Mutations in a nanobody modelled against a Tol-pal system-associated acyl-CoA thioesterase

Target, Tol-pal system-associated acyl-CoA thioesterase from Alphaproteobacteria: MSDKKIFKHTIRVYIEDTDAAGIVYHPNHIKFFERARTEMLRECGYTKTRLEEEEKLLFVIKTITVDYKAPAFMDDHLEVRTILDDHKPTRFYFSQEIYCSQTLIASAKMTIVCVNKAYRPASLPQSLINKLTGF

Starting nanobody binder, numbered sequentially along the chain: QVQLVESGGGLVQPGGSLRLSCAASGFTFSDYWMYWVRQAPGKGPEWLSHMNQDGSTTKYTDSVKGRFTISRDNAKNTLYLQMNSLKPDDTAVYYCVALKLGTGMTTYWGQGTQVTVSS

Backbone model:
């Protein structure tokens, strides 16, 4: 039985997130995934200010694959779920899902690379790894 | 070539009923989520209702709930909207929309059918 942490973040869909048919337009799912990862890192004590100013680090997407399962609409409450699948010295591998109630809206897998301000690979902070893996 | 053709619009008095049809061709109709969207003069588009591939899931916007009924006949490649208790505020062009999901999202729109509710 897996003991990996599931990080959850709730988003309400606004009219600005939707197209003319009232459906969430597919780049906005990617924005929802990013907000959820940002809040997960914040929960671990890693604000953008701490990463950039204290650690001199940035996180960037190398790859993302999204599978769209059902539409989301204006005023929906969505729950974005984030799991750290694995990590390497300079990168994270995440799985993320978006639910509306019990309906799966979209799923994604992505590689996030830790880089310095020159955009070269840099080591992940050990304390962040410990918090995401539950040590 | 994807085609969606709406029909059944017209002029109706308040309190009346209309049944809209949307004939689909050029794609596997049963693989698509289907929608009704309307646009009143001088306003943006308004989502009204949607239905999943087999019709097991439906949803309505509050302003039409209880008055409008979405249905589909996958054997006839046709989507329907039964509109009852029509009000002047229902005056609009009504569009049929099909959504393909998968590794991306693509929508296809019909040309629309005019519904005018006036005494």
């Amino acid at each position: 039985m897996s003991d990996k942490k599931i990080f959850k973040h709730t988003i309400r869909v606004y009219i600005e997130d939707t197209d003319a048919a009232g459906i969430v337009y597919h780049p906005n799912h990617i924005k929802f995934f990013e907000r959820a990862r940002t809040e997960m890192l914040r929960e671990c004590g890693y604000t953008k200010t701490r990463l950039e100013e204290e650690e001199k680090l940035l996180f960037v997407i190398k790859t993302i694959t999204v599978d769209y399962k059902a539409p989301a609409f204006m005023d929906d409450h969505l729950e974005v779920r984030t799991i750290l699948d694995d990590h390497k010295p300079t990168r994270f591998y995440f799985s993320q899902e978006i639910y509306c109630s019990q309906t799966l809206i979209a799923s994604a897998k992505m590689t996030i690379v830790c880089v310095n301000k020159a955009y070269r690979p840099a080591s992940l902070p050990q304390s962040l790894i410990n918090k995401l893996t539950g040590f | 070539q994807v085609q969606l053709v709406e029909s059944g619009g017209g002029l109706v008095q308040p309190g009346g009923s209309l049944r809209l049809s949307c004939a689909a061709s050029g794609f596997t109709f049963s693989d698509y989520w289907m929608y009704w969207v309307r646009q009143a003069p001088g306003k943006g588009p308004e989502w009204l209702s949607h239905m999943n591939q087999d019709g097991s899931t439906t949803k309505y916007t509050d302003s039409v709930k209880g008055r409008f009924t979405i249905s589909r006949d996958n054997a006839k490649n046709t989507l329907y909207l039964q509109m009852n208790s029509l009000k002047p505020d229902d005056t609009a062009v009504y569009y049929c929309v099909a959504l393909k999901l998968g590794t991306g999202m693509t929508t296809y729109w019909g040309q629309g059918t005019q519904v005018t509710v006036s005494s």

All structures and outcomes described here were computed rather than measured, and real binding may differ.

(1) Met105→Ile altered a binder CDR3 residue that lay against the target's helical His26 and His29 and its strand residue Tyr68. The mutation was evaluated for its effect on binding, and the prediction was unfavorable, so Met105 was kept. The variant could not be placed on the target with confidence. A long, flexible methionine can probably reach among these rings in a way that the shorter, β-branched isoleucine cannot.

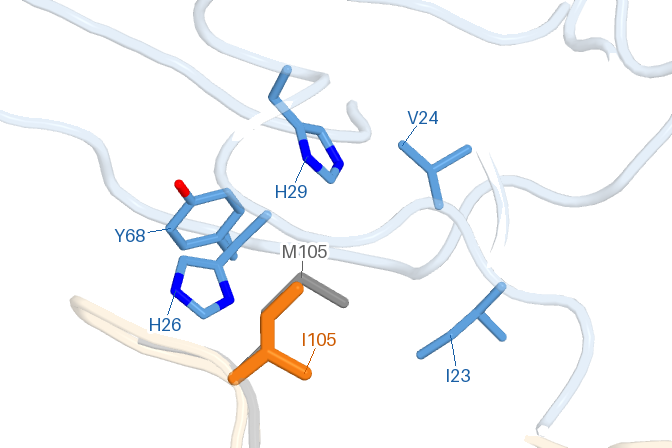
Met105→Ile near target His26, His29 and Tyr68, with the old side chain in gray, the new one in orange and target residues in blue. Each close-up shows one of several predicted models, with close polar atoms joined by dashes; the description keeps to bonds found in a majority of the models.

(2) Gly102→Phe and Gly104→Arg were combined in CDR3, where Gly102 formed a backbone-to-backbone hydrogen bond with target Tyr68 and Gly104 only grazed that residue. When introduced into the binder, the pair impaired predicted binding and was discarded. No reliable binding orientation emerged. Two large side chains may have crowded the loop against the target's strand, although their effects could not be separated.

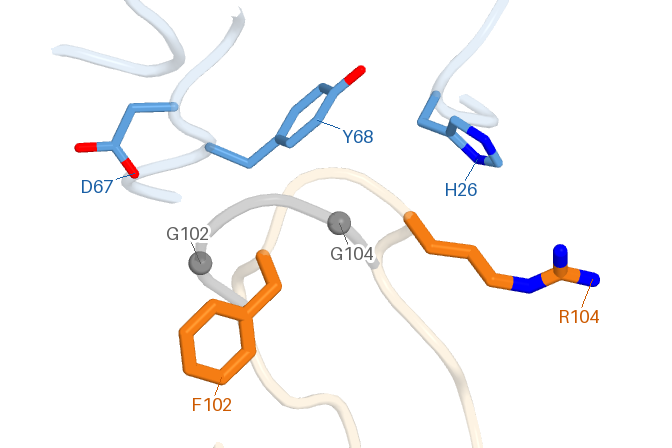
Gly102→Phe and Gly104→Arg, laid onto the earlier design's pose, with target His26, Asp67 and Tyr68.

(3) Gly102→Val changed only the residue whose backbone bonded to target Tyr68. For this variant, the interface was predicted to bind worse than that of the running best, and the glycine stayed. The modelled placement was again uncertain. Glycine allows close approach and backbone angles that valine disfavors, and the hydrogen bond may have depended on either property.

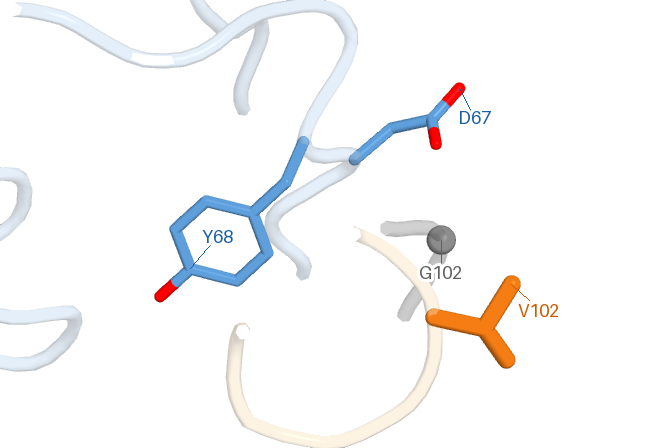
Gly102→Val beside target Asp67 and Tyr68.

(4) Tyr35→Lys replaced a CDR1 ring resting on target Ile23 and Phe73, while Leu99→Ile reshaped a CDR3 side chain touching target Pro71. With these mutations, predicted binding went down, and neither was retained. The model yielded no dependable complex. Burying a lysine charge against nonpolar loop residues would be costly, but the altered branching at position 99 could also have contributed.

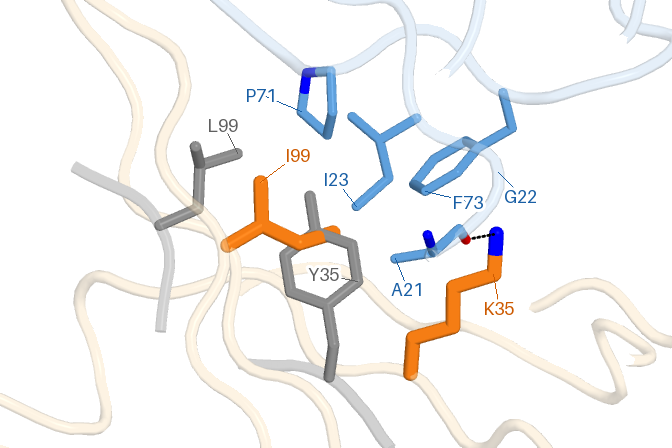
Tyr35→Lys and Leu99→Ile with target Ala21, Ile23, Pro71 and Phe73.

(5) Gly104→Thr added a small polar side chain where CDR3 brushed target Tyr68. Once it was introduced, the predicted interaction persisted essentially unaltered, and the running best was not replaced. Threonine made the same marginal contact as glycine. Position 104 therefore appeared to have room for a side chain, though this one found little to engage.

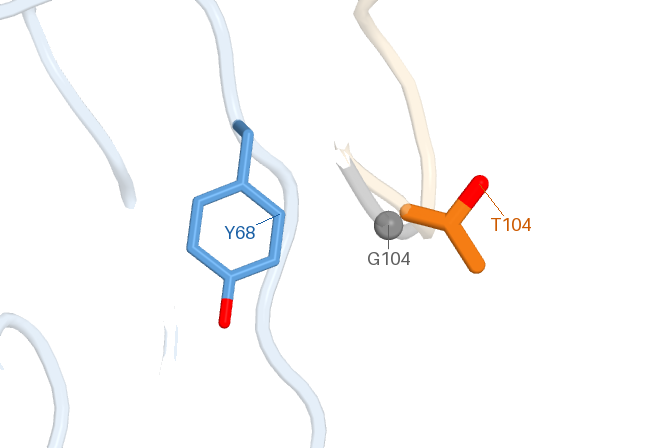
Gly104→Thr next to target Tyr68.

(6) Val97→Met lengthened a residue at the base of CDR3 that made only faint contact with target Ala21. Its effect on binding was evaluated, and the computed call was unfavorable, so Val97 remained. The binder's position on the target became uncertain. There may have been too little space for methionine near Ala21, which already lay against the binder's framework residues Val37 and Trp109.

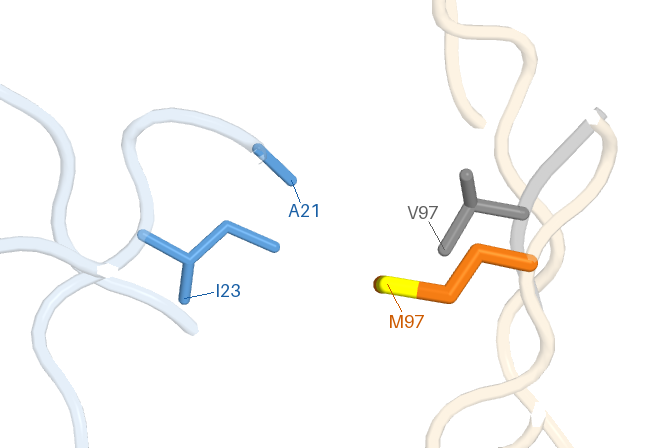
Val97→Met near target Ala21 and Ile23.

(7) His50→Leu in CDR2 was paired with Leu99→Ala in CDR3; the original residues contacted target Phe73 and Pro71, respectively. Together, the mutations impaired modelled binding and were dropped. No trustworthy arrangement of the chains was found. Alanine would be expected to leave a gap beside Pro71, and leucine may have fitted poorly at Phe73, but neither explanation was tested alone.

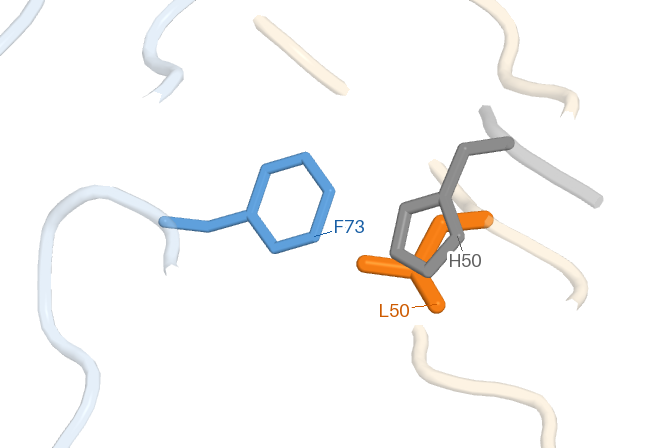
His50→Leu beside target Phe73.

(8) Tyr35→Phe removed the hydroxyl from the binder ring that sat against target Ile23 and Phe73. This variant was predicted to bind better and became the running best. Phenylalanine kept both contacts, while the salt bridge from binder Lys59 to target Asp76 disappeared. The nonpolar patch probably favored a ring with no polar group to bury, and the salt bridge seemed dispensable.

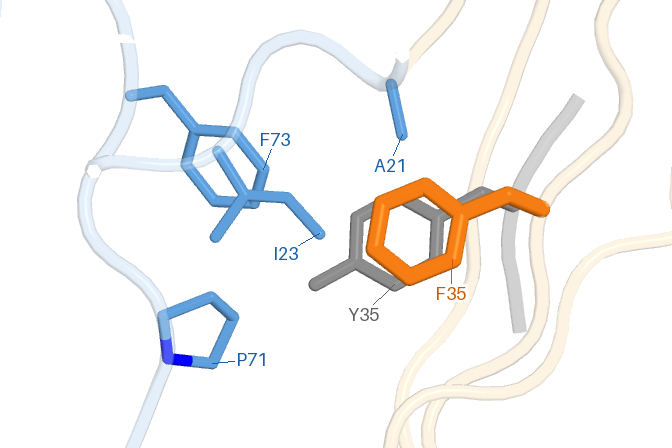
Tyr35→Phe among target Ala21, Ile23, Pro71 and Phe73.

(9) His50→Gly, made on the Phe35 background, deleted the CDR2 side chain that leaned on target Phe73. Predicted binding went up, and the mutation was carried forward. Gly50 had no consistent contact with the target, but the nearby framework residue Trp47 gained packing against target Ala21, Gly22 and Phe73. Removing the histidine probably let these loops settle closer to the tryptophan, so that giving up a direct contact improved the surrounding fit.

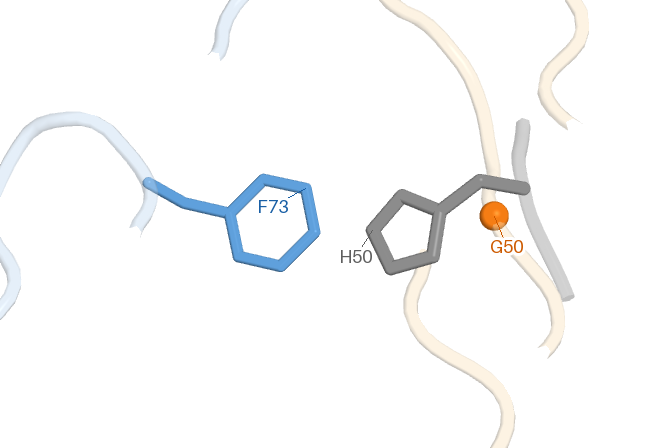
His50→Gly beside target Phe73.

(10) Phe35→Tyr restored the hydroxyl to a binder ring that by then touched target Ala21, Ile23, Pro71 and Phe73. Once it was introduced, the predicted interaction weakened, and Phe35 was kept. Tyrosine reached the same residues, so the contacts alone did not explain the difference. The preference for phenylalanine with either histidine or glycine at position 50 suggested a cost for burying the hydroxyl.

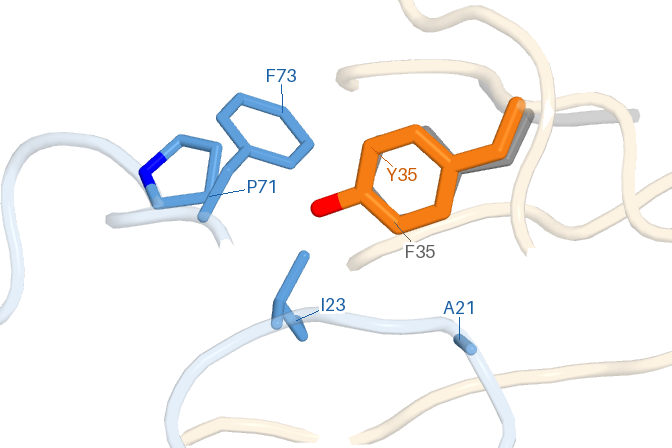
Phe35→Tyr among target Ala21, Ile23, Pro71 and Phe73.

(11) Leu99→Val shortened the CDR3 side chain that spanned target Ile23 and Pro71 in the running best. On evaluation, its predicted effect on binding was strongly unfavorable, and it was rejected. Valine still met Ile23 but no longer reached Pro71. Binder Trp33 also lost contact with target Phe73, as did binder Met105 with target His29. Leucine's reach apparently helped to seat the surrounding interface as well as to fill its own site.

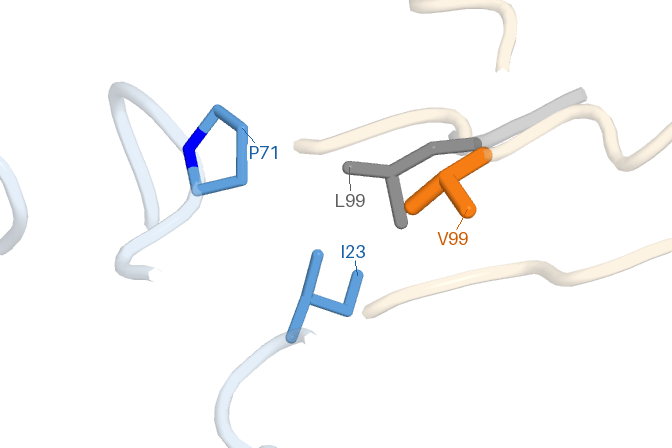
Leu99→Val with target Ile23 and Pro71.

(12) Lys100→Glu and Gly104→His were made together in CDR3, where Lys100 had no persistent target contact and Gly104 lightly touched target Tyr68. Introduced into the running best, they improved predicted binding, and both were adopted. Glu100 remained out of steady contact and His104 only skimmed Tyr68, but binder Met105 gained a contact with target Ile23. A small adjustment of the loop or the charge reversal may have been responsible. The direct contacts offered no explanation, and neither mutation could be credited individually.

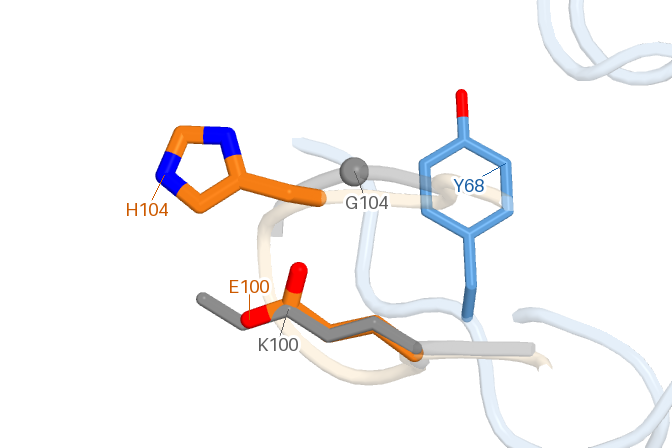
Lys100→Glu and Gly104→His, with target Tyr68.

(13) Phe35→Gln and Leu99→His placed polar side chains at two binder positions that both contacted target Ile23 and Pro71, with Phe35 also covering Ala21 and Phe73. The interface of this variant was predicted to bind far worse, leaving the running best unchanged. The model could not settle on a credible complex. Amide and imidazole groups probably found few hydrogen-bond partners on this nonpolar surface, though their separate costs were unknown.

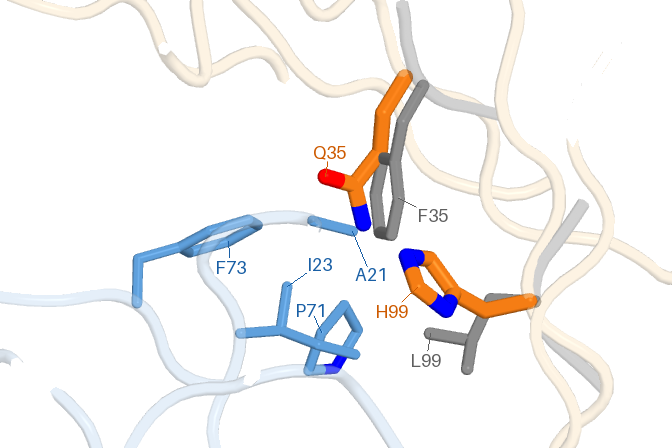
Phe35→Gln and Leu99→His with target Ala21, Ile23, Pro71 and Phe73.

(14) Phe35→Thr exchanged the binder ring lying among target Ala21, Ile23, Pro71 and Phe73 for a small polar side chain. Modelled binding went down, and the mutation was not kept. Threonine contacted only Phe73, and binder Met105 lost target Ile23. Binder Trp33 picked up target Ala70, but binder Asp62 came close to the similarly charged target Asp75. Threonine was probably too small to fill the site, allowing the binder to shift into a poorer fit.

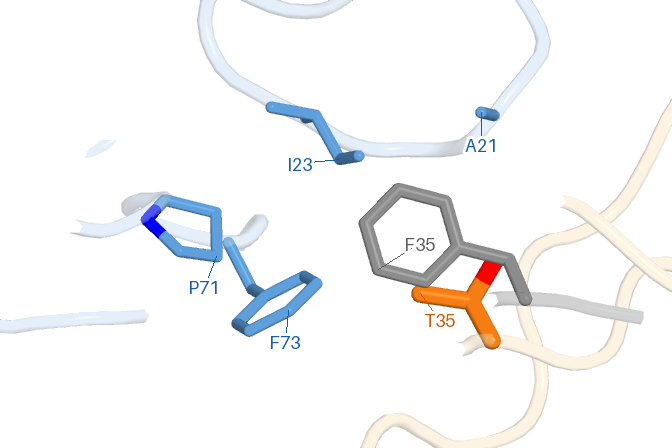
Phe35→Thr among target Ala21, Ile23, Pro71 and Phe73.

(15) Leu99→Ile and Gly102→Arg altered both the binder's contact with target Ile23 and Pro71 and the residue hydrogen-bonded to the backbone of target Tyr68. Once they were introduced, the predicted interaction weakened sharply, and both were set aside. No convincing placement was obtained. Either mutation could have been responsible, since valine, β-branched like isoleucine, had been unfavorable at position 99, and Gly102 had not tolerated even a modest side chain.

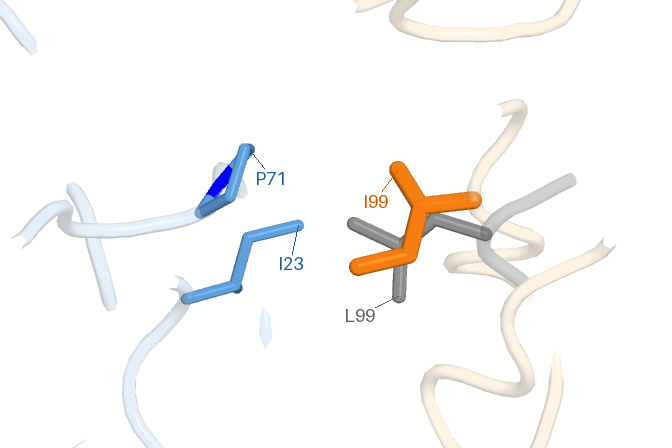
Leu99→Ile with target Ile23 and Pro71.

(16) Thr107→Tyr enlarged a CDR3 residue that made only slight contact with target Ala21 and Ile23. The mutation was evaluated for its effect on binding, and the prediction was strongly unfavorable, so Thr107 was retained. Tyrosine hydrogen-bonded to target Asp19 and lay against Asp19, Ala21 and Ile23. However, binder Val37 and Trp109 both lost target Ala21, and binder Met105 lost target Ile23. The ring probably wedged the target loop away from the framework, at a cost greater than the value of its new contacts.

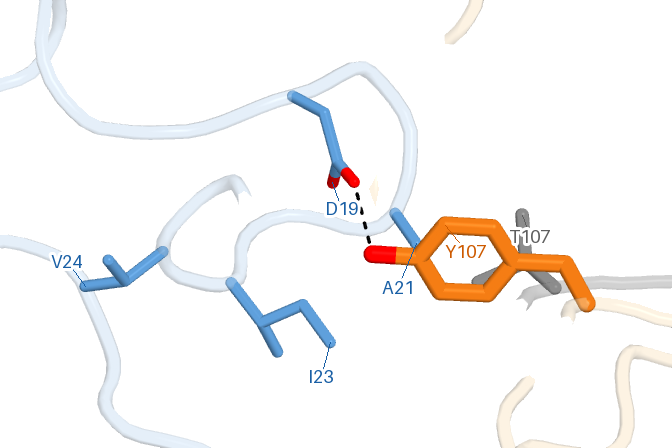
Thr107→Tyr with target Asp19, Ala21, Ile23 and Val24.

The best design overall was variant 12, which carried Tyr35→Phe, His50→Gly, Lys100→Glu and Gly104→His. It was predicted to bind far better than the starting nanobody, and its interface was modelled with moderate confidence.

Final sequence: QVQLVESGGGLVQPGGSLRLSCAASGFTFSDYWMFWVRQAPGKGPEWLSGMNQDGSTTKYTDSVKGRFTISRDNAKNTLYLQMNSLKPDDTAVYYCVALELGTHMTTYWGQGTQVTVSS

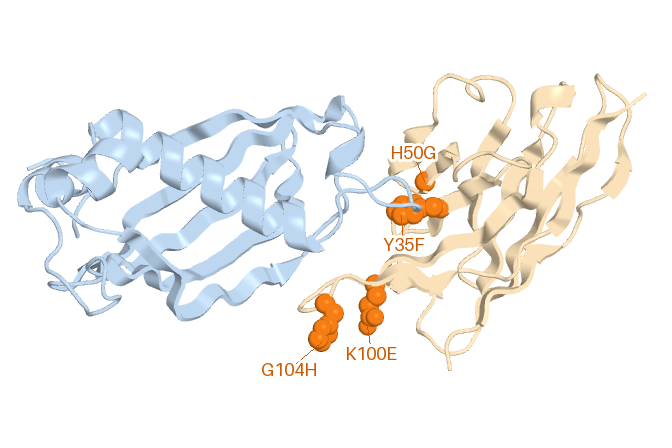
The whole final complex, with the target in pale blue, the binder in pale orange and the side chains that differ from the start as orange spheres.

The predictions favored close, largely nonpolar packing against the target loops bearing Ala20 to Ile23 and Lys69 to Phe73. At the center, binder position 35 was best served by phenylalanine, a ring without a polar group, and position 99 by leucine, which reached both Ile23 and Pro71. Glycine was preferred at position 50, apparently leaving room for Trp47. Binder Trp33, Val37, Pro45, Lys59, Leu101 and Trp109 completed the packing but were not varied. Toward the target's strand and helical residues, the predictions favored glycine at 102 for the backbone bond to Tyr68, and a long, flexible methionine at 105 against Ile23, His26, His29 and Tyr68. Positions 100 and 104 were more permissive, with glutamate and histidine supported only as a pair. The changes to avoid, according to the predictions, were polar or smaller residues at 35 and 99, β-branching at 99, 102 and 105, and added bulk at 97 or 107 near target Ala21, even when it brought a new hydrogen bond.